Designing a minibinder against an HxlR family transcriptional regulator

The target, an HxlR family regulator from Actinomycetes: MNERFGSRQGAATDERVRAVFSLLSSWRTASAIGSLESGPKRFGALLREMDGVSPKVLTRTLRRLEGFGMVRRQVYPAVPAHVEYSLTKLGESVAAPLLELRFWVETNTGSLGGDGSEER

The starting binder, a helical protein of 94 residues: MSREEIAKLFSDKIEDLADDNHGDKLIDLLDDLEALVVGGNADAIVEKMIEIADFVKKNKDDKAIEVVKELAEISYPVYKNSSKAKELLEVIKQ

Here is the predicted structure of the unmutated complex.
């Protein structure tokens, strides 16, 4: 029998899982996915909806999401043309898990420790 | 230089303007332009650059005007064959 689940395959899968978790560990990533769940948006709309996010951080977040195939930067052929961001099918599939995690955090805020979460 | 390499140079210039809080409209237009430099046709690139140039000149944003001129120079190989390239060059000379 040909064993296809040796350590090489397991290691590659672990590296992909770690990379995706690294991306998703940022609340900014969850916020971007959540903002796009209502439909395609322009960069400025995303920036306004994501409180406390700088343009540089939003650009980095969107490019990482594009790189993993969760977001698409879409060119609309108007004159002049314009660009919007949208979730792919993969991006849509991760939105529900991320929203459930956010809900858990919000529900348990009173039980969570101290003020060590001053992030800006 | 490839279109992706040109777009990376664009990204640096666009980020410089984004730090100055030039407003959502300019940010949207510059984000549009970066995407078009990567994958759009030459006419679409020029049309967007003209829109940006007109916008920044109307608002008398001297820093943004200079960035637009620089972006037009950097990207010239990508749009030189556009029928509208002459119009762009006239708009940015003023």
């Amino acid at each position: 029998m040909n064993e296809r689940f040796g350590s090489r395959q397991g290691a590659a899968t672990d590296e992909r899982v770690r990379a995706v978790f690294s991306l998703l560990s940022s609340w900014r990533t969850a916020s971007a996915i959540g903002s796009l769940e209502s439909g395609p948006k322009r960069f400025g709309a995303l920036l306004r909806e994501m409180d406390g996010v700088s343009p540089k951080v939003l650009t980095r977040t969107l490019r990482r999401l594009e790189g993993f195939g969760m977001v698409r930067r879409q060119v609309y052929p108007a004159v002049p043309a314009h660009v919007e961001y949208s979730l792919t099918k993969l991006g849509e599939s991760v939105a529900a898990p991320l929203l459930e995690l956010r809900f858990w955090v919000e529900t348990n805020t009173g039980s969570l420790g101290g003020d060590g979460s001053e992030e800006r | 230089m490839s279109r992706e390499e040109i777009a990376k140079l664009f990204s640096d210039k666009i980020e410089d303007l984004a730090d100055d809080n030039h407003g959502d409209k300019l940010i949207d237009l510059l984000d549009d332009l970066e995407a078009l430099v990567v994958g759009g046709n030459a006419d679409a690139i020029v049309e967007k650059m003209i829109e940006i140039a007109d916008f920044v000149k109307k608002n008398k944003d001297d820093k943004a005007i200079e960035v637009v001129k620089e972006l037009a120079e950097i990207s010239y190989p990508v749009y030189k064959n556009s029928s509208k390239a002459k119009e762009l060059l006239e708009v940015i000379k003023q």

The site on the target spans helices (including Phe43, Arg48, Pro55 and Arg63), strands (Arg73, His82, Val83, Tyr85) and loops (Arg42, Val79, Pro80, Ala81). The binder meets it mainly with helix 2, flanked by helices 1 and 3. All structures and binding effects described here are computed predictions, not laboratory measurements. Mutations are always in the binder, and each variant is made from and compared with the current lead, initially the starting design.

What does p.Ala18Val + p.Val78Leu do? Loop residue Ala18 rests on target Pro55, while Val78 in helix 4 has no steady target contact. The modelled interaction gets weaker, and the variant cannot be placed reliably. Branched valine may fit the loop poorly, but the two mutations cannot be separated.

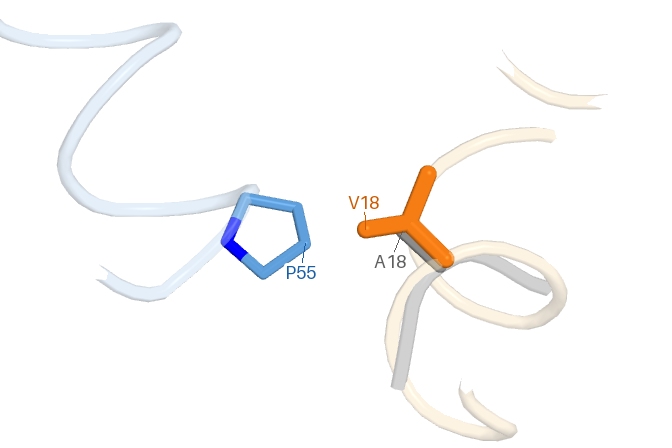
Binder p.Ala18Val near target Pro55, overlaid on the earlier pose, with the old side chain gray, the new one orange and the target's residues blue. Only one of the repeated predictions is pictured each time, with dashes for its possible hydrogen bonds; the text follows the consensus of the predictions, so the two can differ.

How does p.Asp32Tyr + p.Glu34Trp + p.Glu51Ile fare? In helix 2, Asp32 forms a salt bridge with target Arg42, and Glu34 pairs with target Arg63 and Arg73. Glu51 in helix 3 touches target Pro80. Computed binding goes down sharply, leaving no dependable pose. Stripping acidic partners from the arginines is a likely cause.

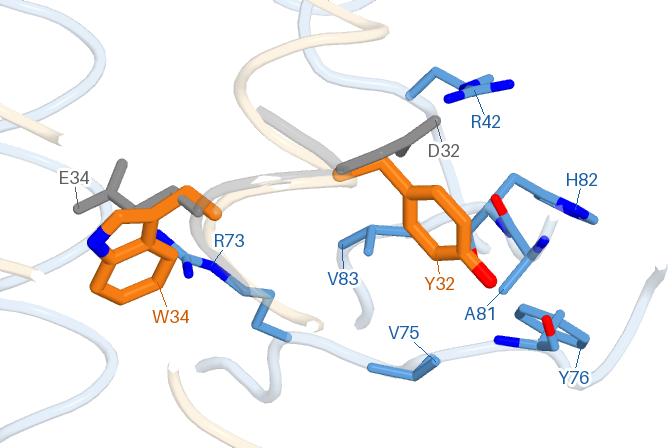
Binder p.Asp32Tyr + p.Glu34Trp overlaid on the earlier pose, near target Arg42, Arg73, His82 and Val83.

What about p.Asp28Leu + p.Glu47Met? Asp28 in helix 2 lies against target Arg42 and hydrogen bonds to the backbone of target Gly44, while Glu47 in helix 3 touches target Val79. The variant is much less likely to bind, by the model, and its placement is uncertain. Leucine's side chain cannot accept a hydrogen bond, which may contribute.

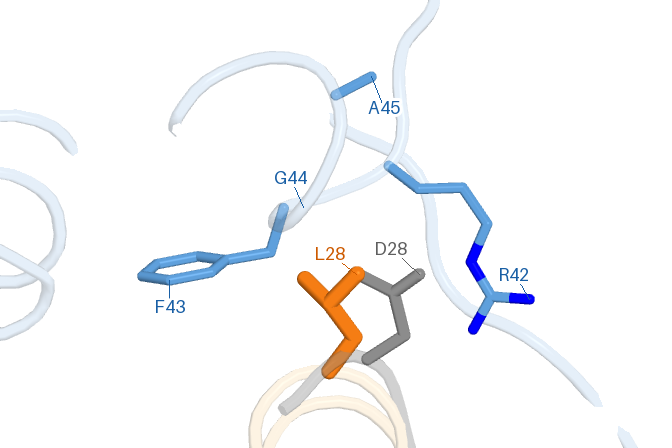
Binder p.Asp28Leu overlaid on the earlier pose, beside target Arg42, Phe43, Gly44 and Ala45.

What follows from p.Glu47Trp + p.Lys48Phe? Glu47 touches target Val79, and its neighbor Lys48 hydrogen bonds to the backbone of target Ala81, close to the like charge of target Arg42. This variant is predicted to bind far more weakly, with no settled pose. Any relief of repulsion may be outweighed by aromatic bulk or a lost hydrogen bond.

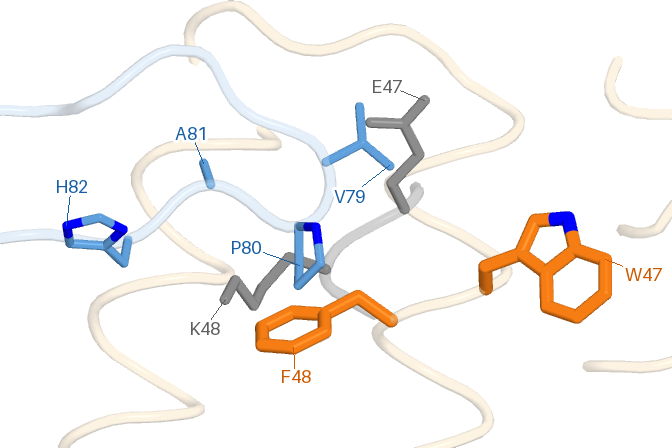
Binder p.Glu47Trp + p.Lys48Phe with target Val79, Pro80, Ala81 and His82.

What happens with p.Ser11Glu + p.Leu17Val + p.Asn21Asp? Ser11 in helix 1 only grazes target Arg63, and loop residues Leu17 and Asn21 make no steady contact. The modelled interaction gets stronger, and this variant becomes the current lead. The pose shifts: Glu11 forms a salt bridge with target Arg73, binder Asp12 and Glu15 pair with target Arg63, and binder Asp31 loses its hydrogen bond to target Tyr85. Better charge pairing along helix 1 plausibly helps, though the loop mutations could act indirectly.

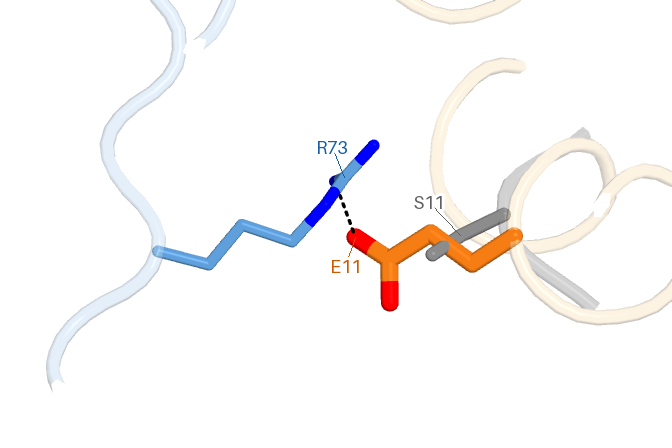
Binder p.Ser11Glu with target Arg73, the old binder overlaid on the new pose.

What does p.Asp31Gln do? Asp31 in helix 2 now pairs with target Arg73 and touches target Val83. Computed binding goes up, so the mutation joins the current lead. Gln31 gives up the salt bridge, stays against target Val83 and hydrogen bonds to target Tyr85. The longer, neutral side chain probably reaches that hydroxyl more easily, while binder Glu11 still serves the arginine, although it now also sits near the like charge of target Glu66.

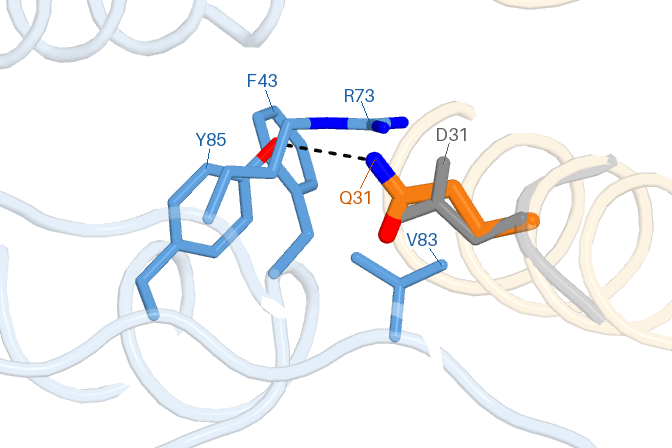
Binder p.Asp31Gln among target Phe43, Arg73, Val83 and Tyr85.

How does p.Asp32Ala compare? Asp32 holds the salt bridge with target Arg42. The variant is predicted to bind more weakly. Alanine merely brushes target Ala81 and His82, and binder Asp28 no longer rests on target Arg42. This single mutation suggests that the charge pair matters.

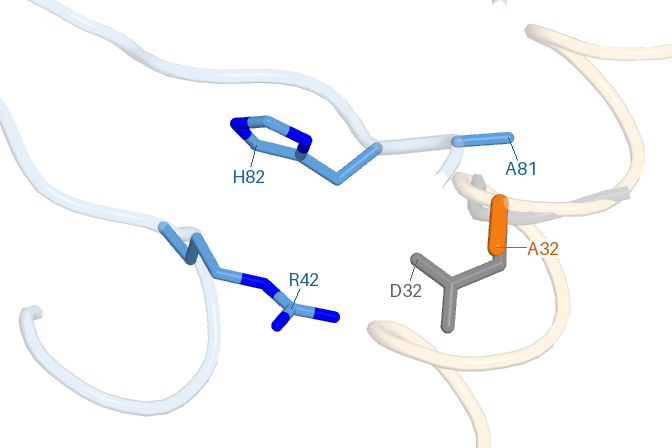
Binder p.Asp32Ala with target Arg42, Ala81 and His82.

And p.Asp12Pro + p.Asp19Ser + p.Asp32Gly? Asp12 and Asp32 pair with target Arg63 and Arg42 respectively, and loop residue Asp19 touches target Lys56. Computed binding goes down. Both salt bridges disappear, and the new residues make glancing contact at most. Proline and glycine may also destabilize their helices.

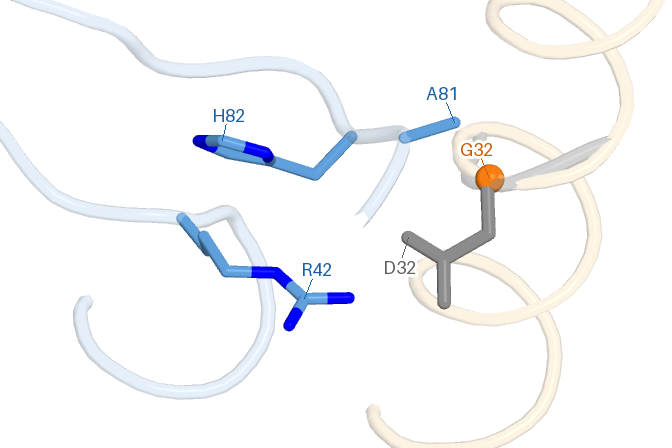
Binder p.Asp32Gly with target Arg42, Ala81 and His82.

What comes of p.Glu11Met + p.Gly23Lys? Glu11 pairs with target Arg73 near target Glu66, while Gly23 in helix 2 skims target Phe43 and Pro55. The modelled interaction gets much weaker, and no reliable pose emerges. Methionine cannot keep the salt bridge, and lysine brings positive charge toward an arginine-rich surface; either could be responsible.

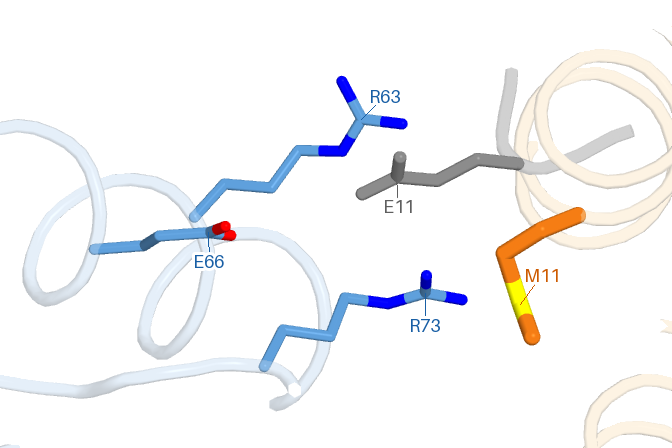
Binder p.Glu11Met overlaid on the earlier pose, near target Arg63, Glu66 and Arg73.

How does p.Gly23Val + p.Leu36Tyr fare? Gly23 lies just within reach of target Phe43 and Pro55, and Leu36, farther along helix 2, rests on target Ala81. The variant is predicted to bind more tightly and becomes the current lead. Val23 settles against target Pro55, as do binder Asp19 and Ile27, while binder Ala18 loses contact. Tyr36 stays on target Ala81. Fuller nonpolar packing around the proline is a plausible reason, though tyrosine may contribute too.

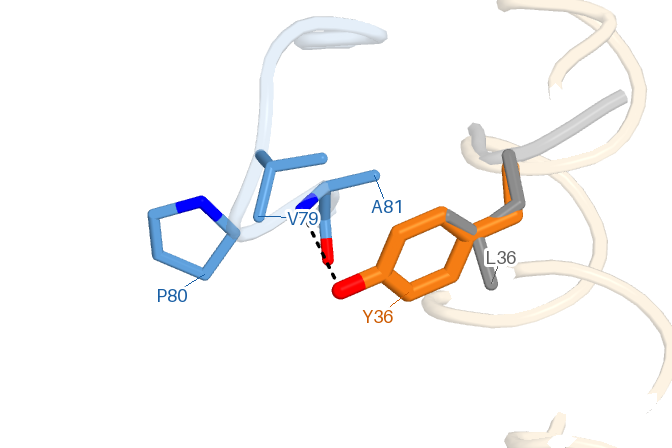
Binder p.Leu36Tyr beside target Val79, Pro80 and Ala81.

What about p.Val23Ile + p.Asp24Leu + p.Gln31Phe? Along helix 2, Val23 touches target Pro55, Asp24 pairs with target Arg48, and Gln31 hydrogen bonds to target Tyr85. By the model, this variant is far less likely to bind, and its position is unresolved. The larger nonpolar side chains can make neither polar link and may crowd the interface.

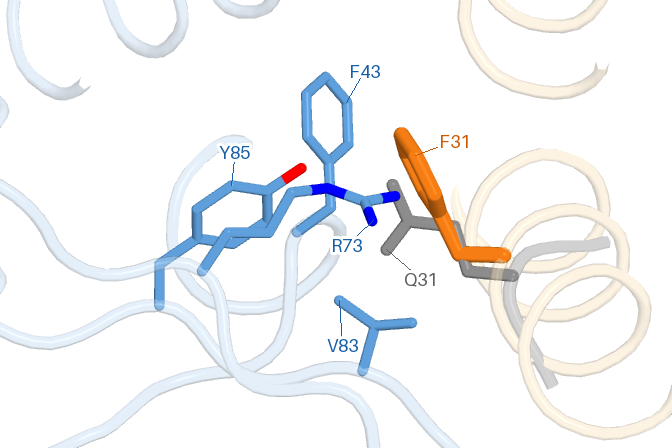
Binder p.Gln31Phe among target Phe43, Arg73, Val83 and Tyr85.

What does p.Arg3Lys + p.Asp32Asn do? Arg3 in helix 1 has no steady target contact, whereas Asp32 pairs with target Arg42 and touches target His82. Computed binding goes down steeply. Lys3 stays out of contact, Asn32 only grazes target Ala81 and His82, and binder Asp28 loses its backbone hydrogen bond to target Arg42. Asparagine is close to aspartate in shape, so the missing charge is the likeliest cause, consistent with the alanine variant.

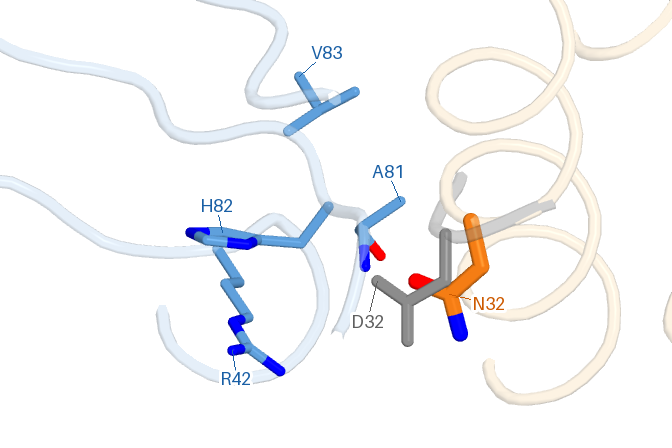
Binder p.Asp32Asn with target Arg42, Ala81, His82 and Val83.

What is the effect of p.Met49Phe? Met49 in helix 3 makes no lasting contact with the target. The modelled interaction gets weaker. Phe49 makes none either, so the contacts do not explain this result.

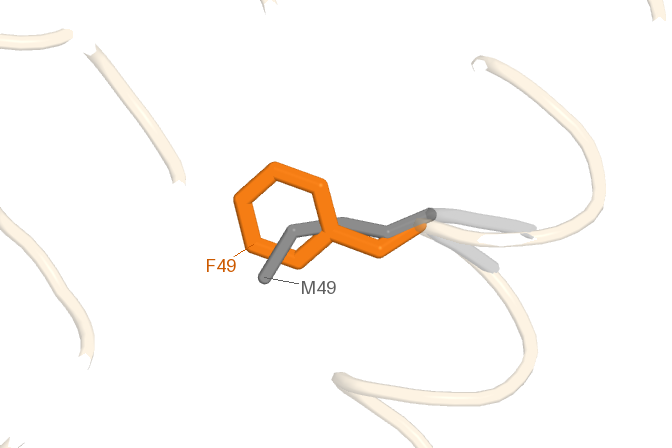
Binder p.Met49Phe, with no target residue close enough to draw.

How does p.Tyr36Asp compare? Tyr36 lies against target Ala81. The variant is predicted to bind much more weakly. Asp36 still touches that alanine, but binder Val38 loses contact with target Pro77. A short, charged side chain probably suits this nonpolar target loop poorly, even with arginines elsewhere in the site.

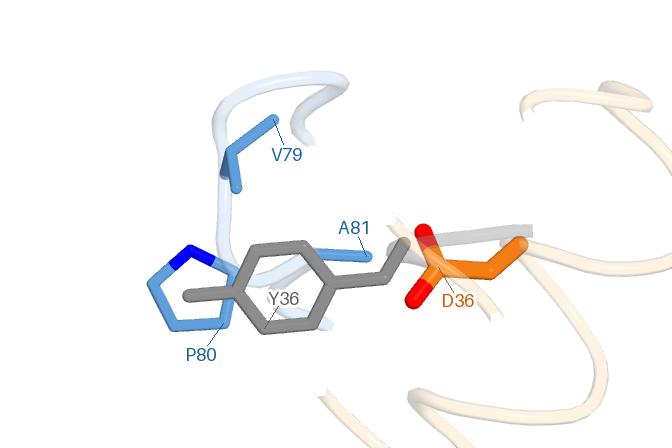
Binder p.Tyr36Asp beside target Val79, Pro80 and Ala81.

What happens with p.Glu15Tyr + p.Gln31Asp + p.Lys80Asn? Glu15 touches target Thr59 and pairs with target Arg63, Gln31 hydrogen bonds to target Tyr85, and loop residue Lys80 has no steady contact. Computed binding goes down greatly, with no trustworthy pose. Removing a helix 1 acid and undoing the earlier gain at position 31 may both count.

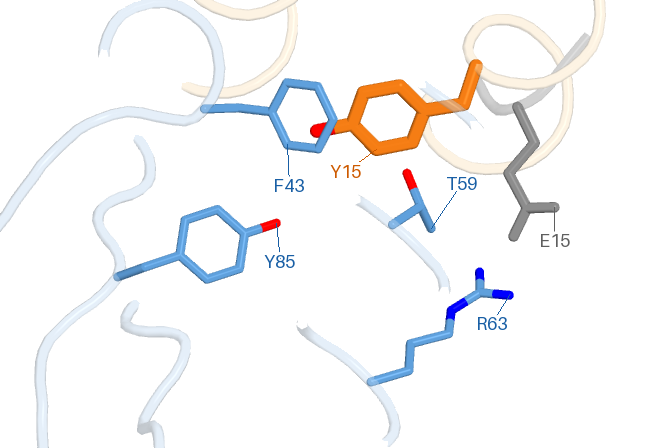
Binder p.Glu15Tyr overlaid on the earlier pose, near target Phe43, Thr59, Arg63 and Tyr85.

What follows from p.Glu11Ser + p.Ala18Gly + p.Tyr36Leu? Glu11 pairs with target Arg73, Ala18 now lacks steady contact, and Tyr36 rests on target Ala81. The variant is less likely to bind, by the model. Ser11 only brushes target Arg63 and Arg73, Gly18 skims target Pro55, and Leu36 keeps the alanine contact. The lost salt bridge is a reasonable suspect, though it is not tested alone.

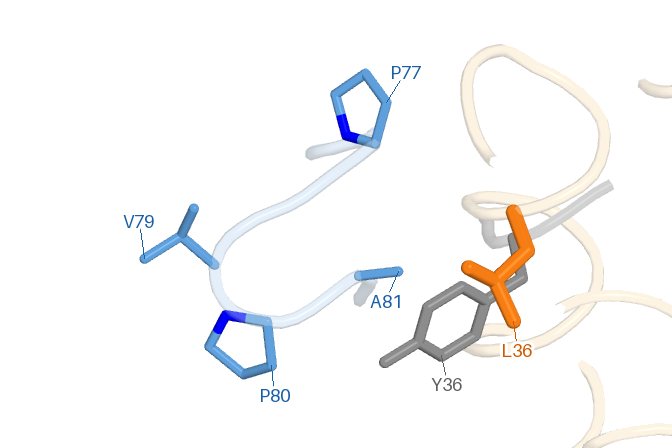
Binder p.Tyr36Leu beside target Pro77, Val79, Pro80 and Ala81.

The best design overall carries p.Ser11Glu + p.Leu17Val + p.Asn21Asp + p.Gly23Val + p.Asp31Gln + p.Leu36Tyr. It is predicted to bind far more tightly than the start, with a confidently modelled interface.

Its sequence: MSREEIAKLFEDKIEDVADDDHVDKLIDLLQDLEAYVVGGNADAIVEKMIEIADFVKKNKDDKAIEVVKELAEISYPVYKNSSKAKELLEVIKQ

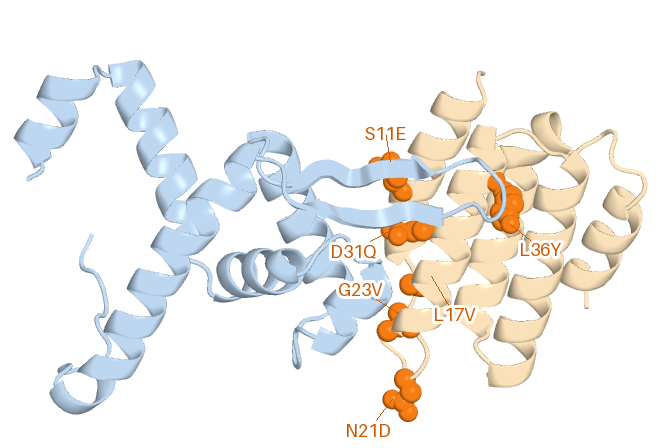
The final complex, with the target pale blue, the binder pale orange and side chains that differ from the start as orange spheres.

Against this target, the predictions favor acids placed opposite its arginines: binder Glu11 and Glu34 at target Arg73, binder Asp12 and Glu15 at target Arg63, binder Asp24 at target Arg48, and binder Asp32 at target Arg42. The evidence is most direct for Asp32, since the others change only in combination. They also favor hydrogen bonds from binder Asp28 to the backbone of target Phe43 and Gly44, and from a neutral glutamine at binder position 31 to target Tyr85.

The nonpolar patches appear to want uncharged partners: binder Val23 and Ile27 at target Pro55, and a large side chain such as tyrosine at binder position 36 against target Ala81. The predictions argue against putting an acid at position 36, neutralizing Asp32, or trading groups of polar interface residues for bulky hydrophobic ones. Even away from the interface, as at binder position 49, added bulk can lower computed binding.